The starting design is a 74-residue minibinder that lays its first and second helices against a lipocalin-like domain-containing protein from Bacteroidaceae. Every structure and binding effect described here is a computed estimate, and none has been measured.

Target sequence: MKKWIYMLITAAGLLAGAAGCKKAPINSNVEGFWILERFTVTETGETVECERLYYSITRMVTEVAEKNGSKGYGAYIGRTEYRNGETQLVVKDFKVRKSTGDNGQDAPVEKLKHFGIGNQQETVFDIEYCNGKKMTLQSDYARLELTKF

Starting binder sequence: SIEEDYELMINVYIDPIEENLDEAKTDPEKRELVEDLMSDLAASIDDFLEDTGNKKKAKKYKKKLKKFEKALAQ

Co-folded model of the target and the binder:
């Protein structure tokens, strides 16, 4: 009985934080299909102008991909989580798109860096601005500027 | 489950296609991207069917893709 009570408390906390909404978006301003316009690498201050790079954000997964481009950057999917009262968008455990779920091939970090992501396991983005058409995300690796497609 | 994971991937493509379908009829840049998303959706449905064997759901998703194709042909 005590173990079941702890499991219920943990599940309720997780549902309220990350996946508590049924099938509707948790944050309709953040979730959607985004053009990655550019990102600035935090450590160096270098700004990278992006071409044909996209973020697809849902309440459960986030995909980063080059679409209809020639650079061969690929596509990768991580698990989405909101933290700190929906002020942070967290993406975890990036995999190569052709792999299923968490059991697929880990995304190479060098590929993820083309999208302004410096870590395969976990990226915590502060949502510095989002009005549903423009969004600015800040992680310890980079500051991203996105436009809703 | 593997089935649920594939369905999340399929929905990554369905949502932006639906959101931009009407504008894609008259905006060549949006049309190009929506058509690329439809190609990705087609590939994802094939992967879903191959790995899950769920013919009923795969057929349902293929019908939705056909509706998108018809909408762009208009």
């Amino acid at each position: 009985m005590k173990k079941w009570i702890y499991m219920l408390i943990t599940a309720a906390g997780l549902l309220a934080g990350a996946a508590g909404c049924k099938k509707a978006p948790i944050n309709s301003n953040v979730e959607g299909f985004w053009i990655l316009e550019r990102f600035t690498v935090t450590e160096t201050g270098e700004t990278v102008e992006c071409e044909r790079l996209y973020y697809s954000i849902t309440r459960m997964v986030t995909e980063v991909a080059e679409k209809n481009g020639s650079k061969g950057y690929g596509a990768y999917i991580g698990r989405t989580e909101y933290r700190n009262g929906e002020t942070q968008l967290v993406v975890k455990d990036f995999k190569v798109r052709k792999s299923t779920g968490d059991n697929g091939q880990d995304a190479p970090v060098e590929k993820l860096k083309h999208f302004g992501i410096g870590n395969q396991q976990e990226t915590v983005f502060d949502i510095e601005y989002c009005n549903g058409k423009k969004m600015t995300l800040q992680s310890d690796y980079a500051r991203l500027e996105l436009t809703k497609f | 489950s593997i089935e649920e994971d594939y369905e999340l991937m399929i929905n990554v493509y369905i949502d932006p296609i639906e959101e931009n379908l009407d504008e894609a009829k008259t905006d060549p840049e949006k049309r190009e991207l929506v058509e690329d998303l439809m190609s990705d959706l087609a590939a994802s449905i094939d992967d879903f069917l191959e790995d899950t064997g769920n013919k009923k759901k795969a057929k349902k998703y293929k019908k939705k893709l056909k509706k998108f194709e018809k909408a762009l042909a208009q």

On the binder's first helix, L8 rests on target M60 and V61, M9 on target I77 and R97, and P16 on target F33, while Y13 hydrogen-bonds to target E63 and R97. On the second helix, L33 and L37 also cover target F33, and E32 and D40 form salt bridges with target R52 and K67, respectively. This is our first working design, and each candidate is made from the working design of the moment and compared with it.

Following P16M and L37Y, predicted binding to the target is reduced. Both original residues lie against target F33, and the variant has no reliable placement. The larger side chains may crowd that surface, though their effects cannot be separated.

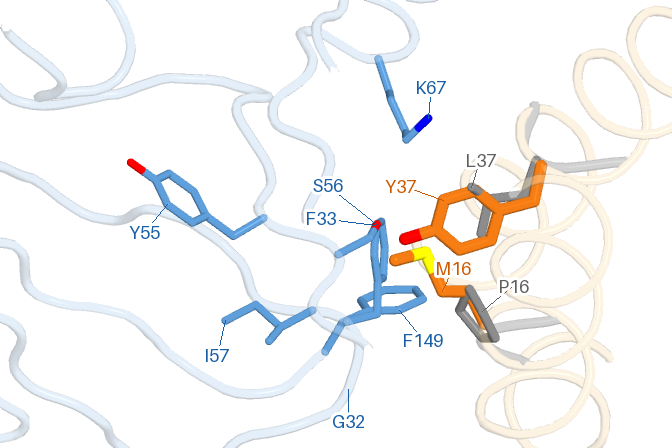
P16M and L37Y laid onto the earlier pose near target F33, K67 and F149, with old side chains gray, new ones orange and target residues blue. Throughout, dashed lines are the polar contacts of just the one model drawn; a bond that most other predictions lack is treated as absent in the text.

Once V12F is in the sequence, affinity is expected to be lower. Binder V12 sits against target E63, whereas the phenylalanine variant cannot be placed with confidence. There may be too little room for a ring.

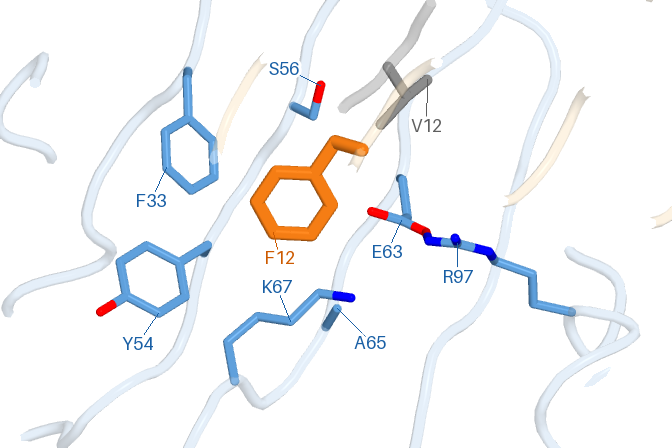
V12F among target F33, Y54, S56 and E63.

The variant with E32N and L33E is predicted to bind about as tightly as the working design. Binder position 32 gives up target R52 and N68, and position 33 keeps only target F149. The binder shifts and finds other contacts, including a hydrogen bond from its Y13 to target K67, which may compensate. Neither substitution is kept.

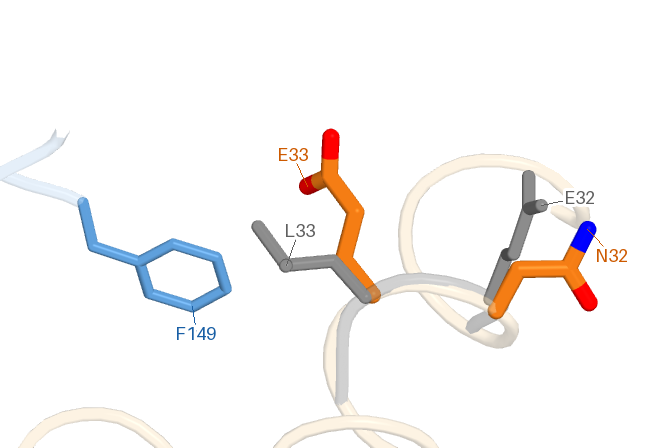
E32N and L33E near target F149, with the old binder laid onto the new pose.

Y6T with Y13L leaves the binder's modelled potency about the same. Binder position 6 leaves target T100, and leucine at 13 cannot make tyrosine's hydrogen bonds to target E63 and R97, only grazing K67 in a shifted pose. The tyrosines seem dispensable in this setting, but the working design retains them.

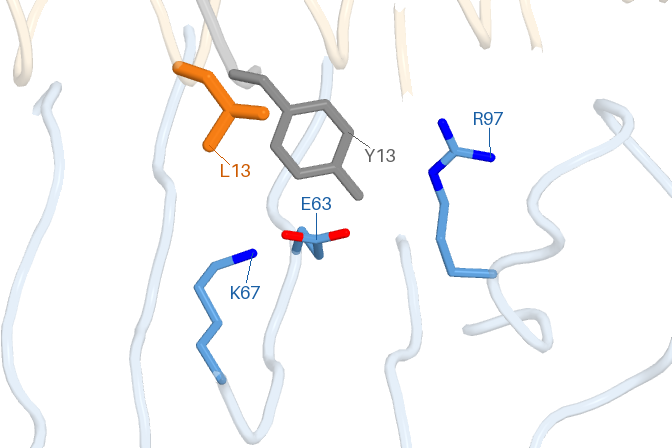
Y13L beside target E63, K67 and R97.

The candidate carrying D40K underperforms the working design in predicted binding. An aspartate paired with target K67 becomes a positive residue, and no dependable pose emerges. Loss of the salt bridge, compounded by repulsion, is a likely cause.

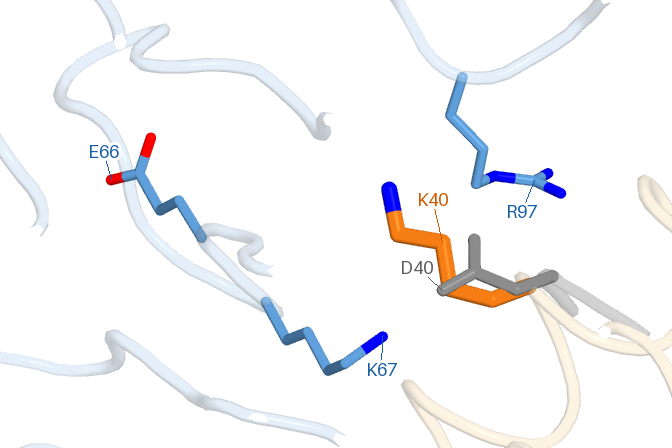
D40K near target E66, K67 and R97.

With M9E, the computed affinity for the target falls. Binder M9 lies against target I77 and R97, while the glutamate variant's position is uncertain. Even with an arginine nearby, this site appears to suit a flexible hydrophobic chain better than a carboxylate, which is costly to remove from water.

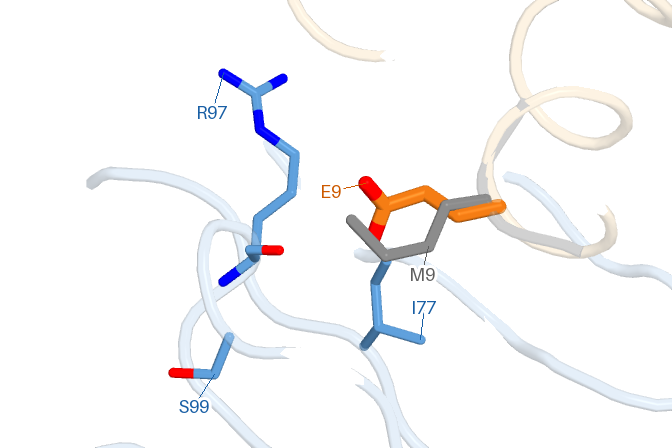
M9E laid onto the earlier pose near target I77, R97 and S99.

Following D40N and D51Q, modelled binding is weaker. Binder D51 only brushes target T100, whereas D40 holds the salt bridge to K67, and the variant has no trustworthy pose. Neutralizing D40 is the more plausible cause, although the paired change cannot establish that.

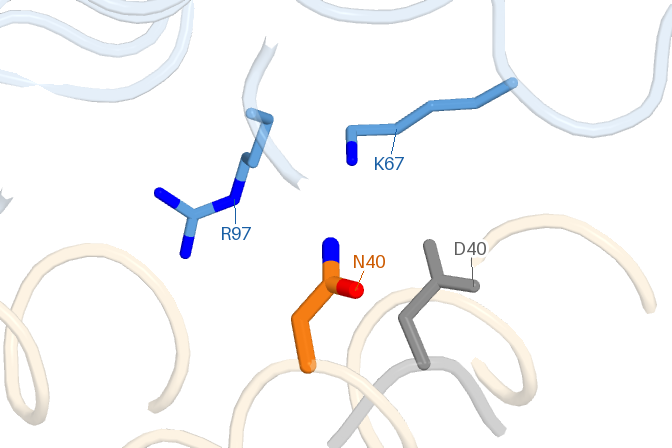
D40N beside target K67 and R97.

Once D5A and A43K are in the sequence, predicted affinity is much higher. Neither position has a steady target contact beforehand. Now binder A5 rests on target M60 and binder K43 on target S99, and the pose shifts, with binder E4 forming a salt bridge to target R59 and binder L8 reaching target T58.

Removing a charge may let the first helix settle against the hydrophobic methionine, while lysine offers reach that alanine lacks. Neither substitution can take the credit alone, and both enter the working design.

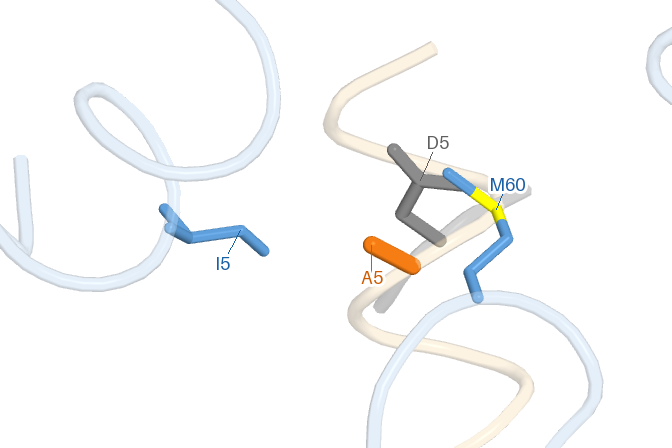
D5A near target I5 and M60, with the old binder laid onto the new pose.

The variant with S1F and D40E is predicted to bind far less tightly than this new working design. Binder S1 skims target I9 and M60, but phenylalanine finds no lasting partner. Glutamate at 40 keeps the charge yet loses the salt bridge to target K67. This suggests that length matters along with charge, though S1F may share the blame.

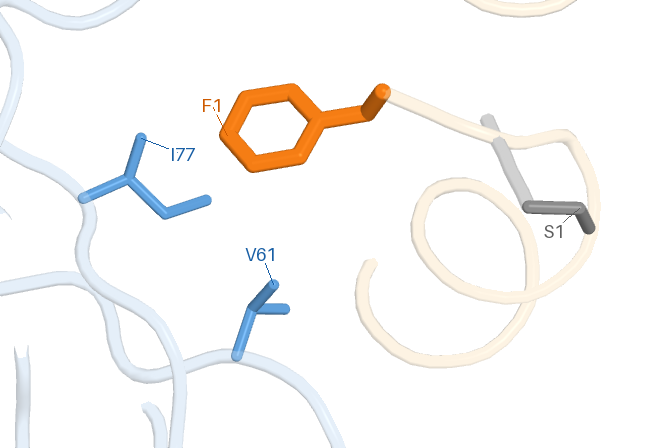
S1F with target V61 and I77, with the old binder laid onto the new pose.

L8F with Y13W renders the binder much less potent in the prediction. Position 8 loses target T58, and tryptophan lies against target E63 and R97 without tyrosine's hydrogen bonds. The binder's E4 bridge to target R59 and its A5 contact with target M60 also disappear, as though the added bulk unseats the helix.

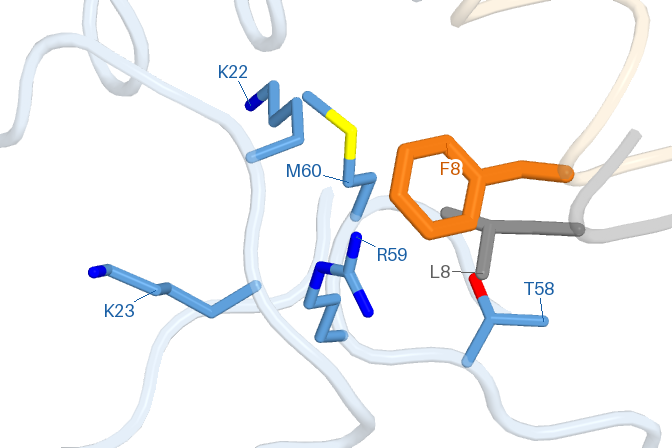
L8F among target K22, K23, T58, R59 and M60.

The candidate carrying D36T outperforms the working design in computed binding. Aspartate hardly reaches target K67 and N68, whereas threonine settles against K67, perhaps because its methyl group suits the lysine's hydrocarbon stem. Elsewhere, binder M9 gains target I77, and binder D47 stops packing against target K2. D36T is carried forward.

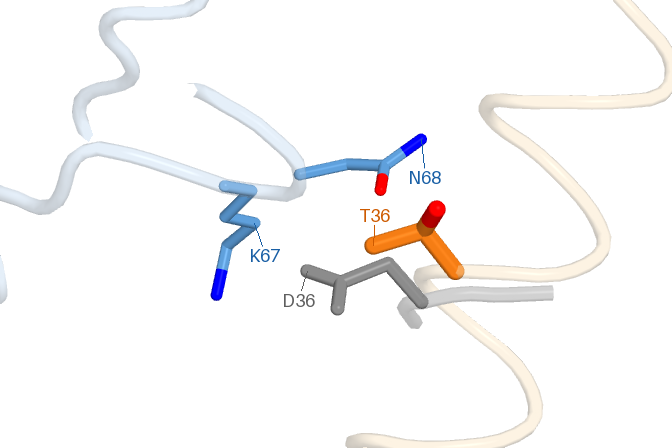
D36T beside target K67 and N68.

With L8N, predicted affinity stays roughly where it is. Leucine lies across target T58, R59 and M60. Asparagine keeps much of that contact and hydrogen-bonds to T58 and to the backbone of R59 and M60. These bonds seem to repay the loss of hydrophobic surface, but with no clear gain the working design keeps leucine.

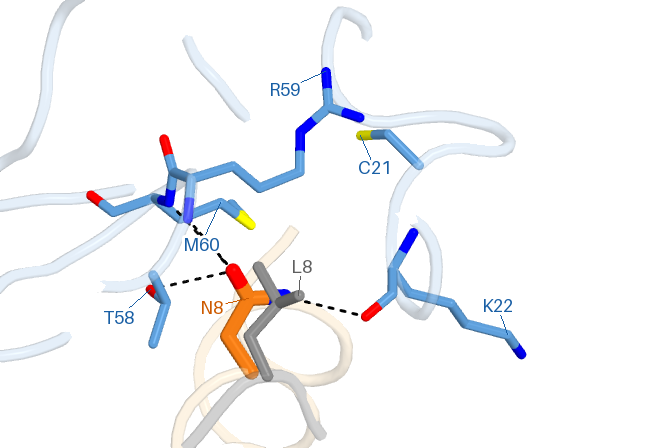
L8N beside target T58, R59 and M60.

Following V12S and K30F, computed binding is reduced. In the current pose, binder V12 nestles against target G32, S56 and T58, while serine only grazes T58. Binder F30 makes fuller contact with target F149 than lysine does, but binder P16 loses that same partner. The lost packing may outweigh the gain.

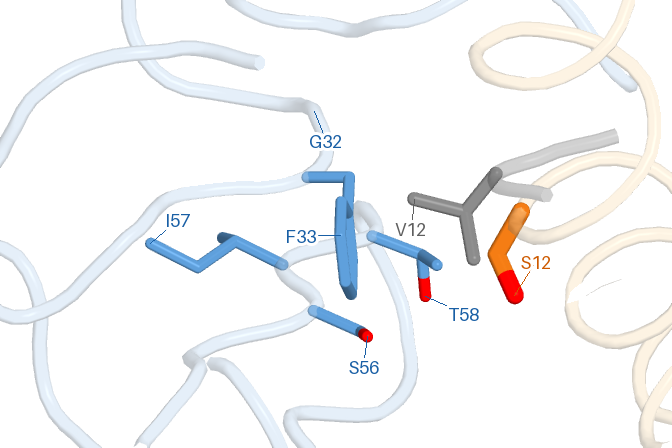
V12S among target G32, F33, S56 and T58.

Once L37F is in the sequence, affinity is expected to be far lower. Phenylalanine meets the same target residues as leucine: F33, K67 and F149. However, despite some new contacts along the first helix, binder I2 and A5 lose target I5, and I2 also loses target I9. Extra bulk here may disturb the fit some distance away, consistent with the earlier candidate containing L37Y.

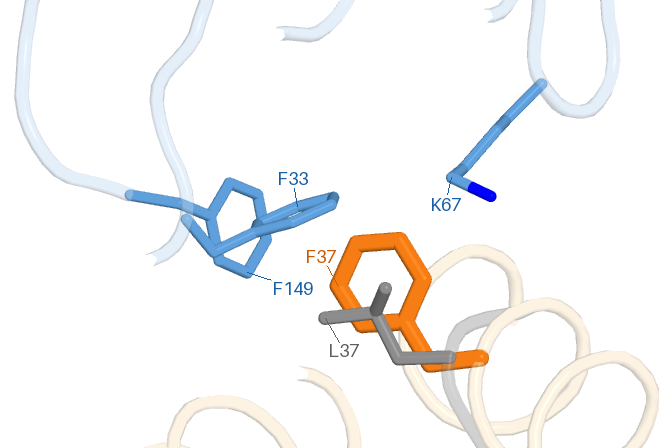
L37F beside target F33, K67 and F149.

The E32R variant is modelled to bind about as tightly as the working design. The salt bridge to target R52 and hydrogen bond to N68 give way to packing against both, with like charges now close together. Tolerance of a charge reversal suggests that this bridge contributes little. Glutamate stays.

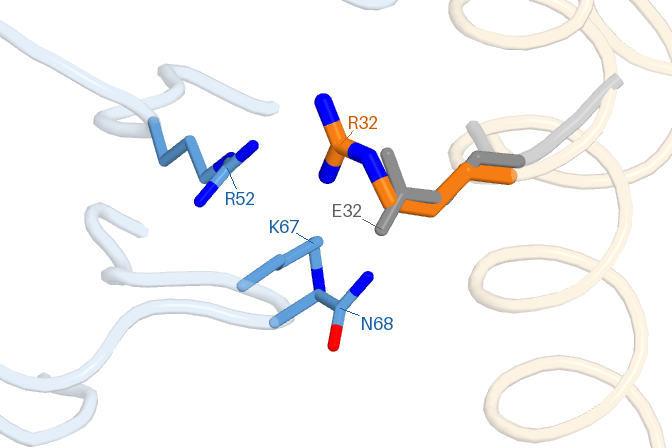
E32R near target R52, K67 and N68.

S1N with E32D makes no appreciable difference to predicted potency. Binder position 1 remains at the fringe of the interface, and aspartate keeps the bridge to target R52 while dropping the hydrogen bond to N68. Position 32 again looks permissive, and the pair is not adopted.

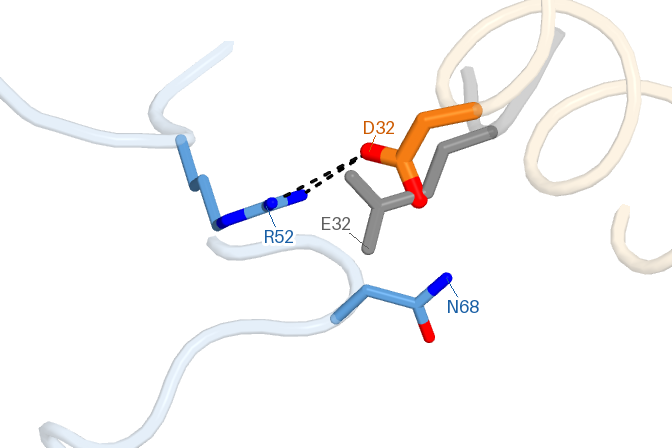
E32D beside target R52 and N68.

The candidate carrying P16I falls far short of the working design in predicted binding. Isoleucine still meets target F33 and F149, as proline does, but binder V12 loses target G32 and S56, and binder A5 loses target I5. Proline usually disrupts helices, yet here its compact ring or its effect on helix shape may help seat the binder. That reading also fits the candidate containing P16M.

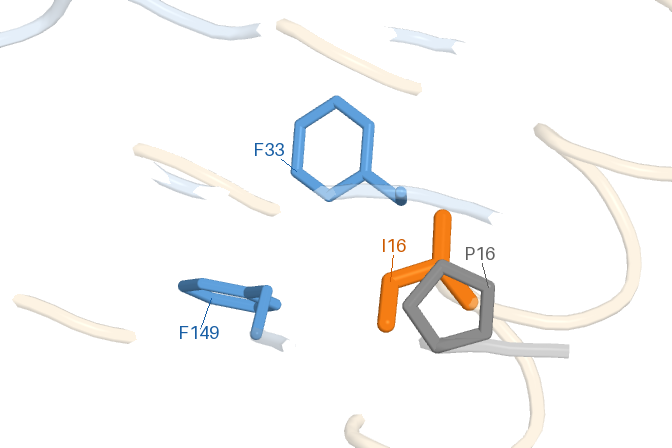
P16I beside target F33 and F149.

With N20D, the computed affinity falls sharply. Aspartate still touches target F149 but loses asparagine's hydrogen bond to its backbone, and binder L33 and V34 lose target F33 and F149, respectively. Asparagine's amide can donate a hydrogen bond, which a carboxylate cannot. Because F149 ends the target chain shown, repulsion from the terminal carboxylate may add to the penalty.

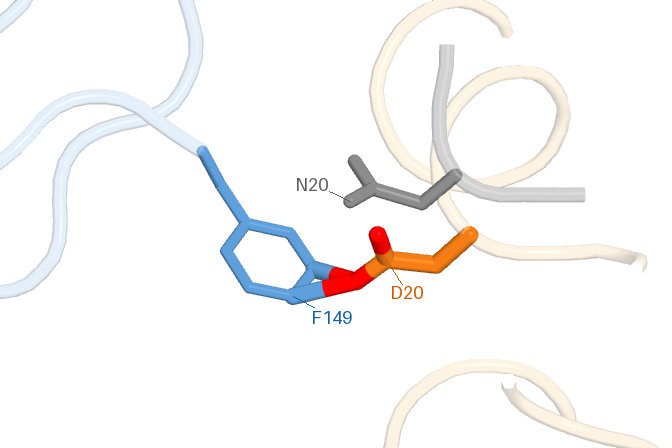
N20D beside target F149.

The best design overall carries D5A, D36T and A43K. It is predicted to bind far better than the starting design, and its interface is modelled with confidence.

Final binder sequence: SIEEAYELMINVYIDPIEENLDEAKTDPEKRELVETLMSDLAKSIDDFLEDTGNKKKAKKYKKKLKKFEKALAQ

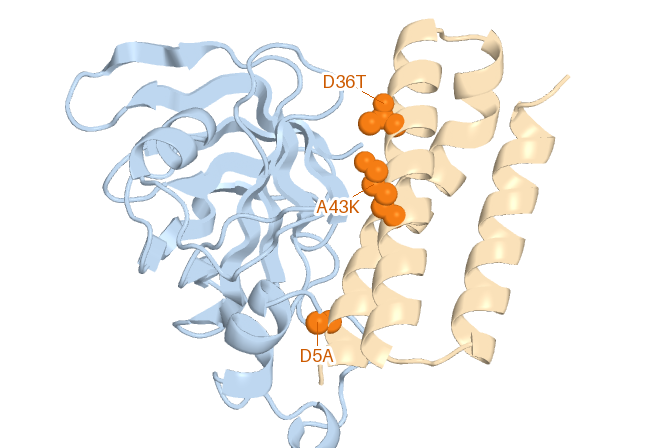
The final complex, with the target pale blue, the binder pale orange and the side chains changed by D5A, D36T and A43K as orange spheres.

For this target, the predictions favor closely fitted, mostly nonpolar side chains of modest size. Binder P16 and L37 cover target F33 and F149, binder V12 fits against target G32, S56 and T58, and binder M9 reaches target V61 and I77. Alanine at 5, facing target I5, I9 and M60, is favored together with lysine at 43, although that lysine has no steady contact in the final model. Among polar residues, the predictions favor asparagine at 20 for the backbone of target F149, and threonine at 36 with aspartate at 40 for target K67.

Binder position 32 accepts varied side chains, and position 8 takes either leucine or a hydrogen-bonding asparagine. The predictions argue against aromatic rings at 12 and 37, larger replacements for proline at 16, and negative charge at 9 or 20. Partly on the evidence of paired substitutions, they also discourage serine at 12, enlarging 8 and 13 together, and changing the charge or length of D40.